# Shaping a helical minibinder for a MarR family regulator

A proline at the start of a helix is the landmark of this site, with a loop arginine nearby and hydrophobic patches edged by charged side chains on either side. The target is a MarR family DNA-binding transcriptional regulator from Bacillota, possibly one domain of it. The binder has 76 residues and meets it with two helices. All structures and outcomes here are predictions made by computer, and none comes from an experiment.

Target sequence: MKADNTISKISRIKEYTNKLIVEELINRGYNGLAPSHGDIIAALLKKGEMTKTEISNSICRDRSTVTVLVRKLNELGYLSTRTNEEDSRYSMVFLTEKGKELKEDFIEISEKLYSIQYIGMTEEQIKSFKDGLEMVYDNFKKNNL

Starting binder sequence: NNEELEREFDRRIRRLEEEMERNAEEFHREYRRRRAERGGAEDEEELDEMLEEYAAMMDGFEFAEDLIVASYRAAQ

Backbone model:
């Protein structure tokens, strides 16, 4: 039996961050956006245009789930796609003007999260934590659980 | 048949999205109502508890979405 509470802590951290994200979205007037919708918008604000595969890797969600989320955000007017007619795998997702208007609010939300998340950690500790977390994530992903 | 499978998947996702939208609208109405009431620290604690419950509900919708996607992929 494992005596490690790492997975429990990860689950609780996700709950804390979702609460903060939901609170910020509601207080800023963005009703009905789920945290995963926000994750996609934030990724596009940071990286510009992305394929669905790049989004999938960035937000750690299955590509089929990303397809569903992108479709909804497109219907809401926050993003659009530029289609490659010969190969849809290379279709690019990008923010509309409505989506770009979220930039300042999303920067502020991200800064608020960052200001809490790594309190008391050096840059080396942050890097080590991220590297370790990535390895753990890859272990579960590769074992298809 | 793949067209039927895709239509059923789409139907299930749309139902989930509609339920999420209804719950979000209901929450927004109640949250704004509670916020508009006169109150002190006790009202802030209640609002915080409401936000926690709503965030948990949104997590549940994301989980349900993942299950629908997984079911669709398994059937392909």
């Amino acid at each position: 039996m494992k005596a490690d509470n790492t997975i429990s802590k990860i689950s609780r951290i996700k709950e804390y961050t979702n609460k903060l994200i939901v609170e910020e979205l509601i207080n800023r007037g963005y009703n009905g956006l789920a945290p995963s919708h926000g994750d996609i918008i934030a990724a596009l604000l940071k990286k510009g245009e992305m394929t669905k595969t790049e989004i999938s890797n960035s937000i750690c969600r299955d590509r089929s789930t990303v397809t569903v989320l992108v479709r909804k955000l497109n219907e809401l007017g926050y993003l659009s796609t530029r289609t490659n007619e010969e190969d849809s795998r290379y279709s690019m997702v990008f923010l509309t003007e409505k989506g770009k208007e979220l930039k300042e609010d999303f920067i502020e939300i991200s800064e608020k999260l960052y200001s809490i998340q790594y309190i008391g950690m050096t840059e080396e500790q942050i890097k080590s934590f991220k590297d370790g977390l990535e390895m753990v994530y890859d272990n579960f992903k590769k074992n298809n659980l | 048949n793949n067209e039927e499978l895709e239509r059923e998947f789409d139907r299930r996702i749309r139902r989930l999205e509609e339920e999420m939208e209804r719950n979000a609208e209901e929450f927004h109405r109640e949250y704004r109502r509670r916020r508009a009431e006169r109150g002190g620290a006790e009202d802030e604690e209640e609002l915080d508890e409401m936000l926690e419950e709503y965030a948990a509900m949104m997590d549940g919708f994301e989980f349900a979405e993942d299950l629908i996607v997984a079911s669709y992929r398994a059937a392909q």

Each trial alters the working design, the best binder so far, and is compared with it. Substitutions are always in the binder.

## Trial 1

Q: What happens with Arg35→Lys/Arg73→Lys?

A: The pair is predicted to boost binding, and it enters the working design. In the first helix, Arg35 hydrogen-bonds to the target's Asn27, which Lys35 only grazes. In the second, Lys73 keeps the salt bridge to the target's Asp62 but lacks the arginine's packing there. Both positive charges survive, though the contacts do not explain the gain.

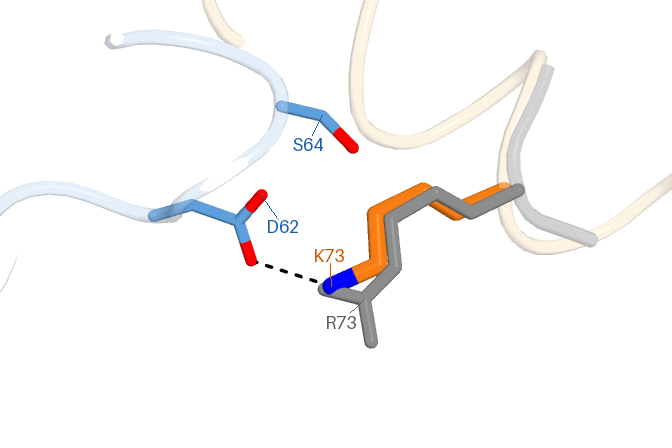
Arg73→Lys beside the target's Asp62 and Ser64, with the old side chain gray, the new one orange and target residues blue. Dashes in these pictures mark polar contacts in a single prediction; the text goes by what most predictions agree on, which may be fewer bonds.

## Trial 2

Q: How does Phe27→Val/Lys73→Leu fare?

A: This variant is expected to be a weaker binder and is set aside. Phe27 rests against the target's Ile26, while the smaller valine makes no lasting contact. Leu73 meets the target's Ser64 but cannot form a salt bridge with its Asp62. Either loss could outweigh a new contact between the binder's His28 and the target's Gly29.

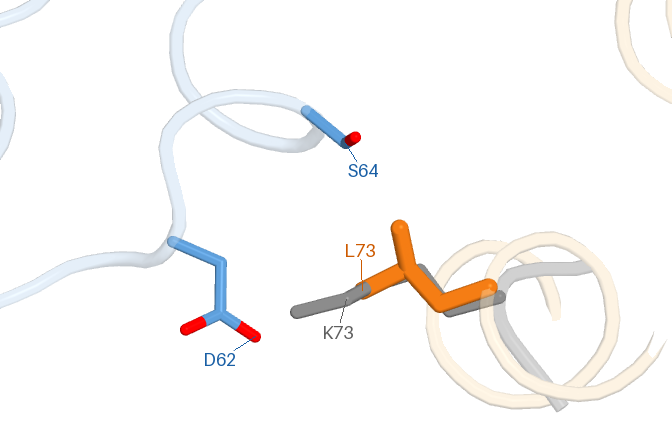
Lys73→Leu with the target's Asp62 and Ser64.

## Trial 3

Q: What does Ile13→Met/Tyr31→Leu do?

A: It is predicted to diminish binding, so the working design stands. Met13 lies against the target's Val68, as isoleucine does, but Leu31 scarcely reaches the Ile26 that tyrosine covers. The binder's Glu65 also leaves the target's Val68 and pairs with its Arg61. Thinner cover of these hydrophobic spots is a plausible cause.

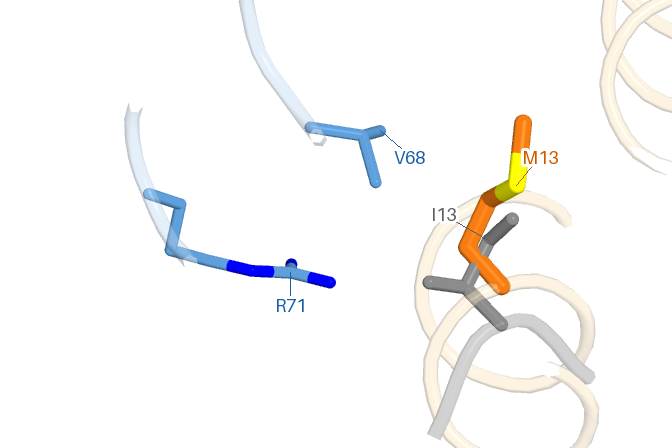
Ile13→Met near the target's Val68 and Arg71.

## Trial 4

Q: Does Arg15→Gln make a difference?

A: Predicted binding is essentially unchanged, and Arg15 stays. Neither side chain at this first-helix position makes steady contact with the target, which probably explains why removing the charge matters so little.

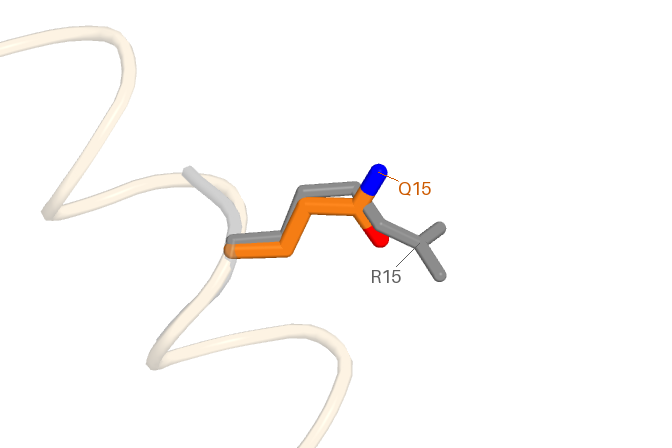
Arg15→Gln, with no target residue close enough to draw.

## Trial 5

Q: What follows from Leu51→Glu/Glu52→Ser?

A: A much weaker binder is expected, and the pair is dropped. In the working design's second helix, Leu51 leans on the target's Glu23 and Glu52 lies along its Lys19. The variant cannot be placed reliably, so its contacts are unknown. Glu51 might repel Glu23, while serine would take away a long, acidic neighbor of Lys19.

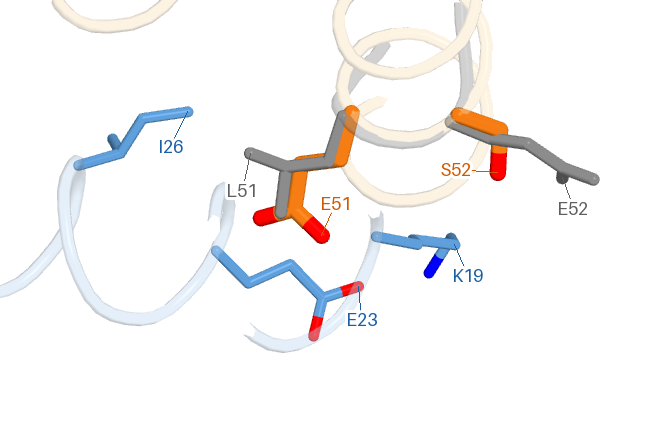
Leu51→Glu/Glu52→Ser with the target's Lys19, Glu23 and Ile26.

## Trial 6

Q: And Arg14→His/Glu52→Arg?

A: These substitutions are predicted to diminish binding and are not kept. Arg14 forms a salt bridge with the target's Glu75 and lies against its Arg71, despite their like charges. His14 holds neither contact, and the binder's Glu17 loses a salt bridge to Arg71. Arg52 still meets the target's Lys19, but now sets positive against positive. Poorer charge pairing at either place may be responsible.

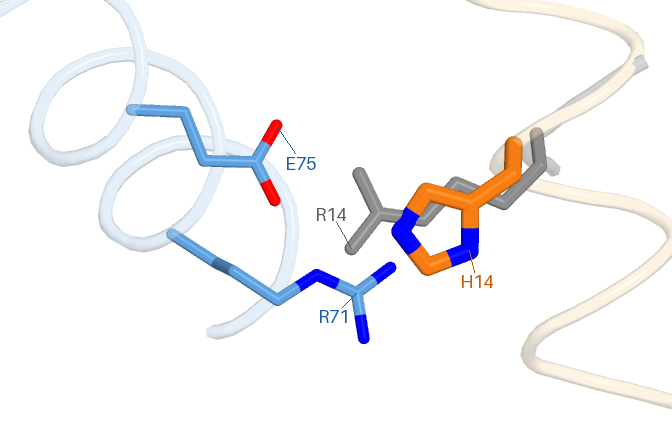
Arg14→His beside the target's Arg71 and Glu75.

## Trial 7

Q: What is the effect of Arg14→Tyr/Asp66→Tyr?

A: Binding is predicted to diminish sharply, leaving the working design as it is. Arg14 pairs with the target's Glu75 and Asp66 with its Arg61, and an uncharged tyrosine can replace neither salt bridge. That offers a likely reason, although the variant's position on the target is too uncertain to confirm it.

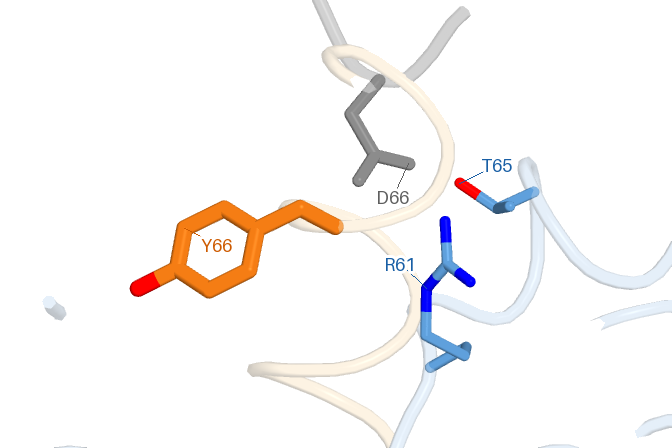
Asp66→Tyr, laid onto the earlier design's pose, with the target's Arg61 and Thr65.

## Trial 8

Q: How does Asp48→Asn/Asp59→Ser compare?

A: It is expected to bind about as well and is not adopted. Asn48 replaces a salt bridge to the target's Lys19 with a hydrogen bond. Ser59 only brushes the target's Asn18, to which Asp59 hydrogen-bonds, and the binder's Tyr54 slips off the target's Ile26. These two second-helix charges appear dispensable, at least when removed together.

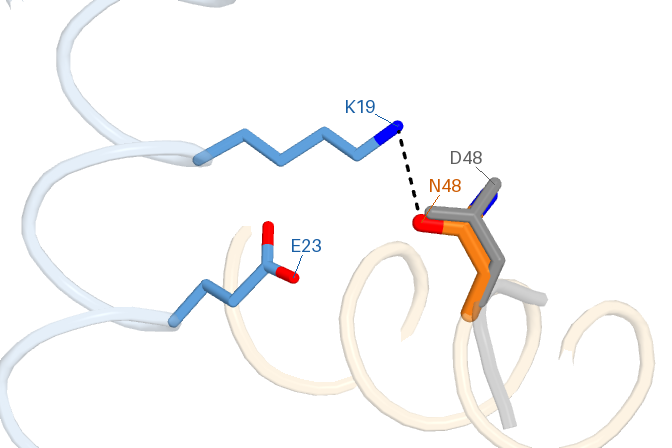
Asp48→Asn near the target's Lys19 and Glu23.

## Trial 9

Q: What comes of Met20→Glu/His28→Tyr?

A: The variant is expected to be a weaker binder and is discarded. Met20 lightly touches the target's Gly32 and His37, while His28 sits against its Ile26 and Asn31. No dependable arrangement emerges for the variant. A charge at position 20 or a larger ring at 28 may suit this loop region poorly, but the trial cannot separate them.

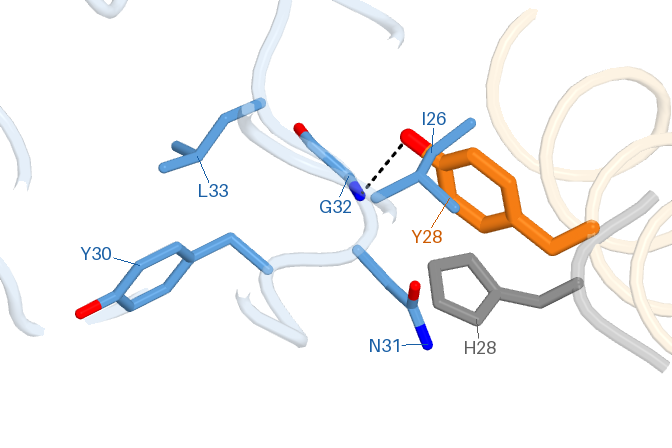
His28→Tyr with the target's Ile26, Tyr30, Asn31, Gly32 and Leu33.

## Trial 10

Q: Where does His28→Val/Glu62→Asp lead?

A: Predicted binding stays about level, so neither substitution is carried forward. Val28 retains contact with the target's Ile26 but not its Asn31. The binder's Asp62 keeps a hydrogen bond to the target's Ser36, though not the one to its backbone. The binder's Ala55 gains contact with the target's Asn18 as Tyr54 loses it with Ile26. Opposing effects could be cancelling.

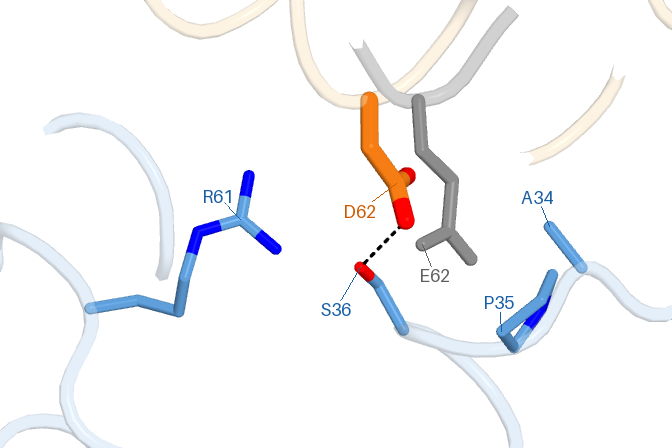
Glu62→Asp among the target's Ala34, Pro35, Ser36 and Arg61.

## Trial 11

Q: What about Phe9→Trp/Glu52→His?

A: Together they are predicted to diminish binding, and both are left behind. Phe9 covers the target's Val68 and Glu52 runs alongside its Lys19, but the variant's own placement is uncertain. Tryptophan may be too bulky, or histidine a poorer partner for lysine than glutamate is.

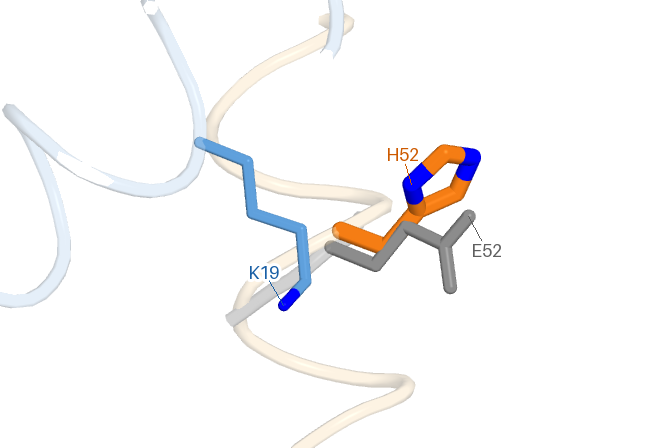
Glu52→His beside the target's Lys19.

## Trial 12

Q: What does Ala24→Ser/Glu65→Tyr bring?

A: A stronger binder is expected, and it becomes the working design. Ala24 hardly meets the target's Gly32, whereas the serine hydroxyl hydrogen-bonds to that residue's backbone and to the target's Asn31. Tyr65 extends the glutamate's contact with the target's Val68 to its Leu69, and the binder's Glu62 gains contacts with the target's Ser36 and Arg61. A hydroxyl suits a loop's exposed backbone and a ring suits a hydrophobic patch, so either substitution may contribute.

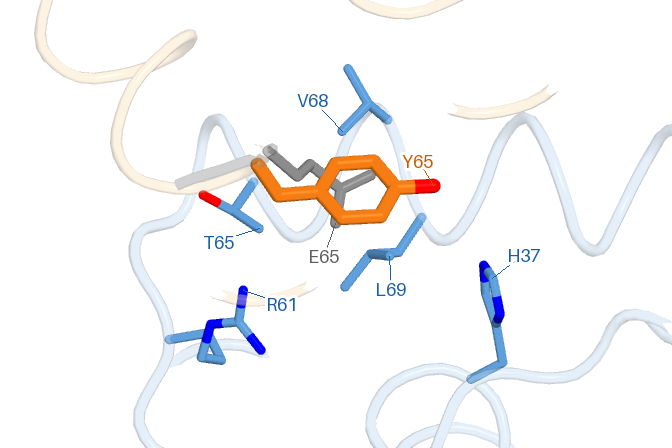
Glu65→Tyr with the target's His37, Arg61, Thr65, Val68 and Leu69.

## Trial 13

Q: How does the design respond to Leu51→Glu/Val69→Leu?

A: The pair is predicted to diminish binding greatly and is not retained. Leu51 adjoins the target's Glu23, and Val69 fits against its Ser64 and Thr65. The variant has no trustworthy modelled position. Both trials containing Glu51 show a large loss, consistent with repulsion from Glu23, though crowding by Leu69 is also possible.

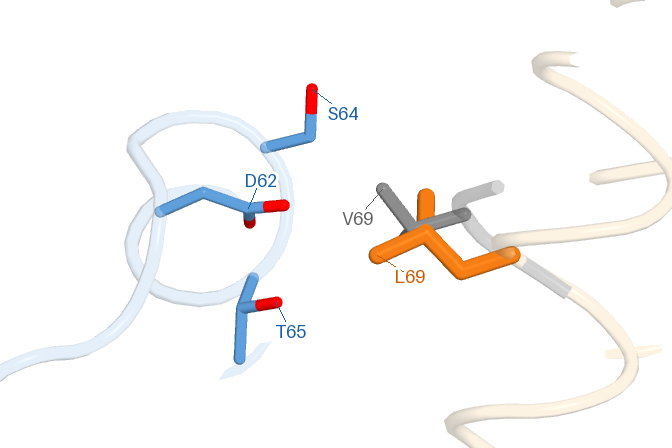
Val69→Leu near the target's Asp62, Ser64 and Thr65.

## Trial 14

Q: Does Leu16→Asn change anything?

A: No appreciable change in binding is predicted, and Leu16 remains. Neither leucine nor asparagine engages the target steadily from this first-helix position, so the added polarity probably has little bearing on the interface.

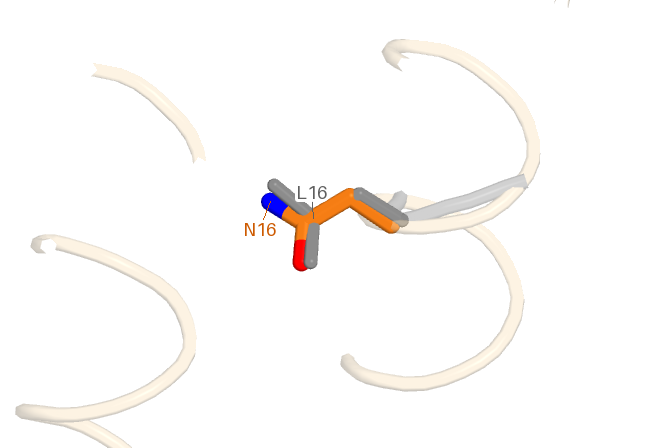
Leu16→Asn, with no target residue near enough to show.

## Trial 15

Q: What results from Phe9→Tyr/Met58→Thr?

A: This is expected to be a far weaker binder, and the working design holds. Phe9 sits against the target's Val68 and Met58 against its Ala34 and Pro35. Tyr9 merely skims the target's Ser64 and Val68, as the short Thr58 does its Val22 and Pro35. The binder's Ser24 also loses its hydrogen bond to the target's Asn31. Loosening hydrophobic contacts on both helices probably accounts for the drop.

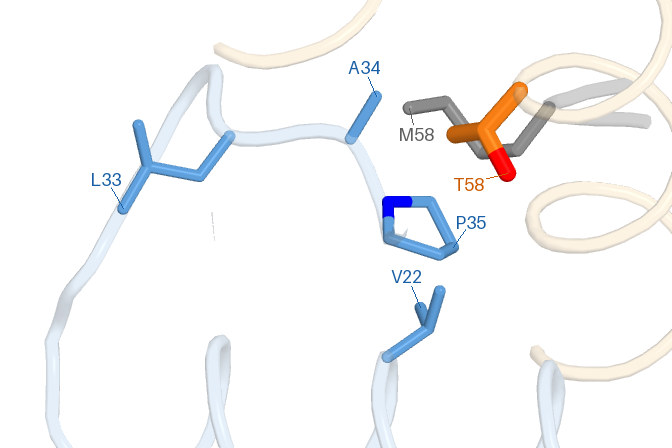
Met58→Thr with the target's Val22, Leu33, Ala34 and Pro35.

## Trial 16

Q: What does Glu62→Asp do on its own?

A: It is predicted to boost binding and joins the working design. Like glutamate, the aspartate hydrogen-bonds to the target's Ser36 and its backbone, and holds the target's Arg61 through a salt bridge and a backbone hydrogen bond. It also nestles against the target's Pro35, while the binder's Tyr65 reaches the target's His37. The shorter acid may fit more snugly, outweighing contacts lost by the binder's Arg14, Glu21 and Ser24. The level outcome in trial 10 could reflect the accompanying Val28 or the absence of Ser24 and Tyr65.

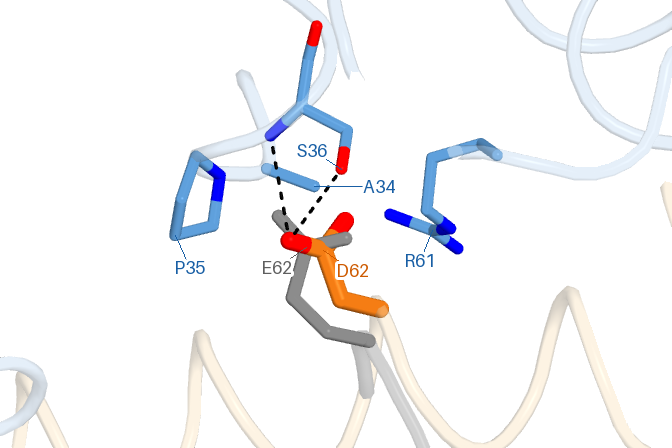
Glu62→Asp beside the target's Ala34, Pro35, Ser36 and Arg61.

## Trial 17

Q: How does His28→Ser/Arg32→Leu turn out?

A: The variant is expected to be a stronger binder and becomes the working design. Ser28 touches the target's Asn31 without the histidine's hydrogen bond. Leu32 settles against the target's Ile26, whereas arginine has no steady partner. Elsewhere, the binder's Met20 meets the target's Leu33, Glu21 regains a salt bridge to its Lys72, and Ala55 makes a backbone hydrogen bond with its Asn18. Extra cover for Ile26 is a plausible benefit, but neither substitution is tested alone.

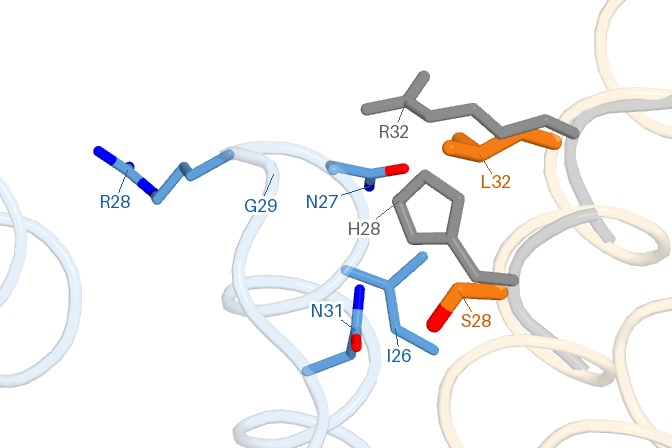
His28→Ser/Arg32→Leu with the target's Ile26, Asn27, Arg28, Gly29 and Asn31.

## The resulting design

The best design overall carries Ala24→Ser/His28→Ser/Arg32→Leu/Arg35→Lys/Glu62→Asp/Glu65→Tyr/Arg73→Lys. It is expected to be a much stronger binder than the starting design, and its interface is modelled with confidence.

Final binder sequence: NNEELEREFDRRIRRLEEEMERNSEEFSREYLRRKAERGGAEDEEELDEMLEEYAAMMDGFDFAYDLIVASYKAAQ

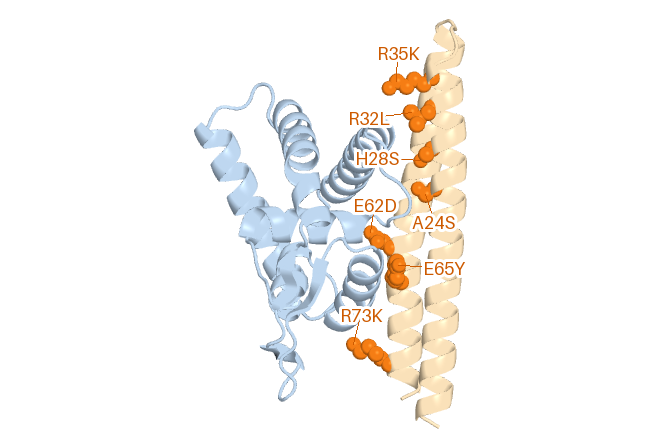
The whole final complex, with the target pale blue, the binder pale orange and side chains that differ from the start as orange spheres.

## What this target wants from a binder

The predictions favor hydrophobic cover in three places. The binder's Phe9, Ile13 and Tyr65 gather around the target's Val68, its Phe27, Tyr31, Leu32 and Tyr54 around the target's Ile26, and its Met58 meets the target's Pro35.

Beside that proline, they favor a short acid at binder position 62, bonding to the target's Ser36 and Arg61. This is the only gain traced to a single substitution. Serines at binder positions 24 and 28 suit the target's Asn31 and Gly32 loop in the final model. Complementary charges complete the interface: the binder's Arg14, Glu52, Asp66 and Lys73 pair with the target's Glu75, Lys19, Arg61 and Asp62, respectively. Binder positions 15 and 16, and 48 and 59 together, tolerate the substitutions tried.

The predictions disfavor an acid in place of the binder's Leu51, smaller side chains at 27, 31 or 58, replacing Phe9 with other aromatics, and giving up those charge pairs. Each of these cautions rests on paired substitutions, so the blame at any one position remains an inference.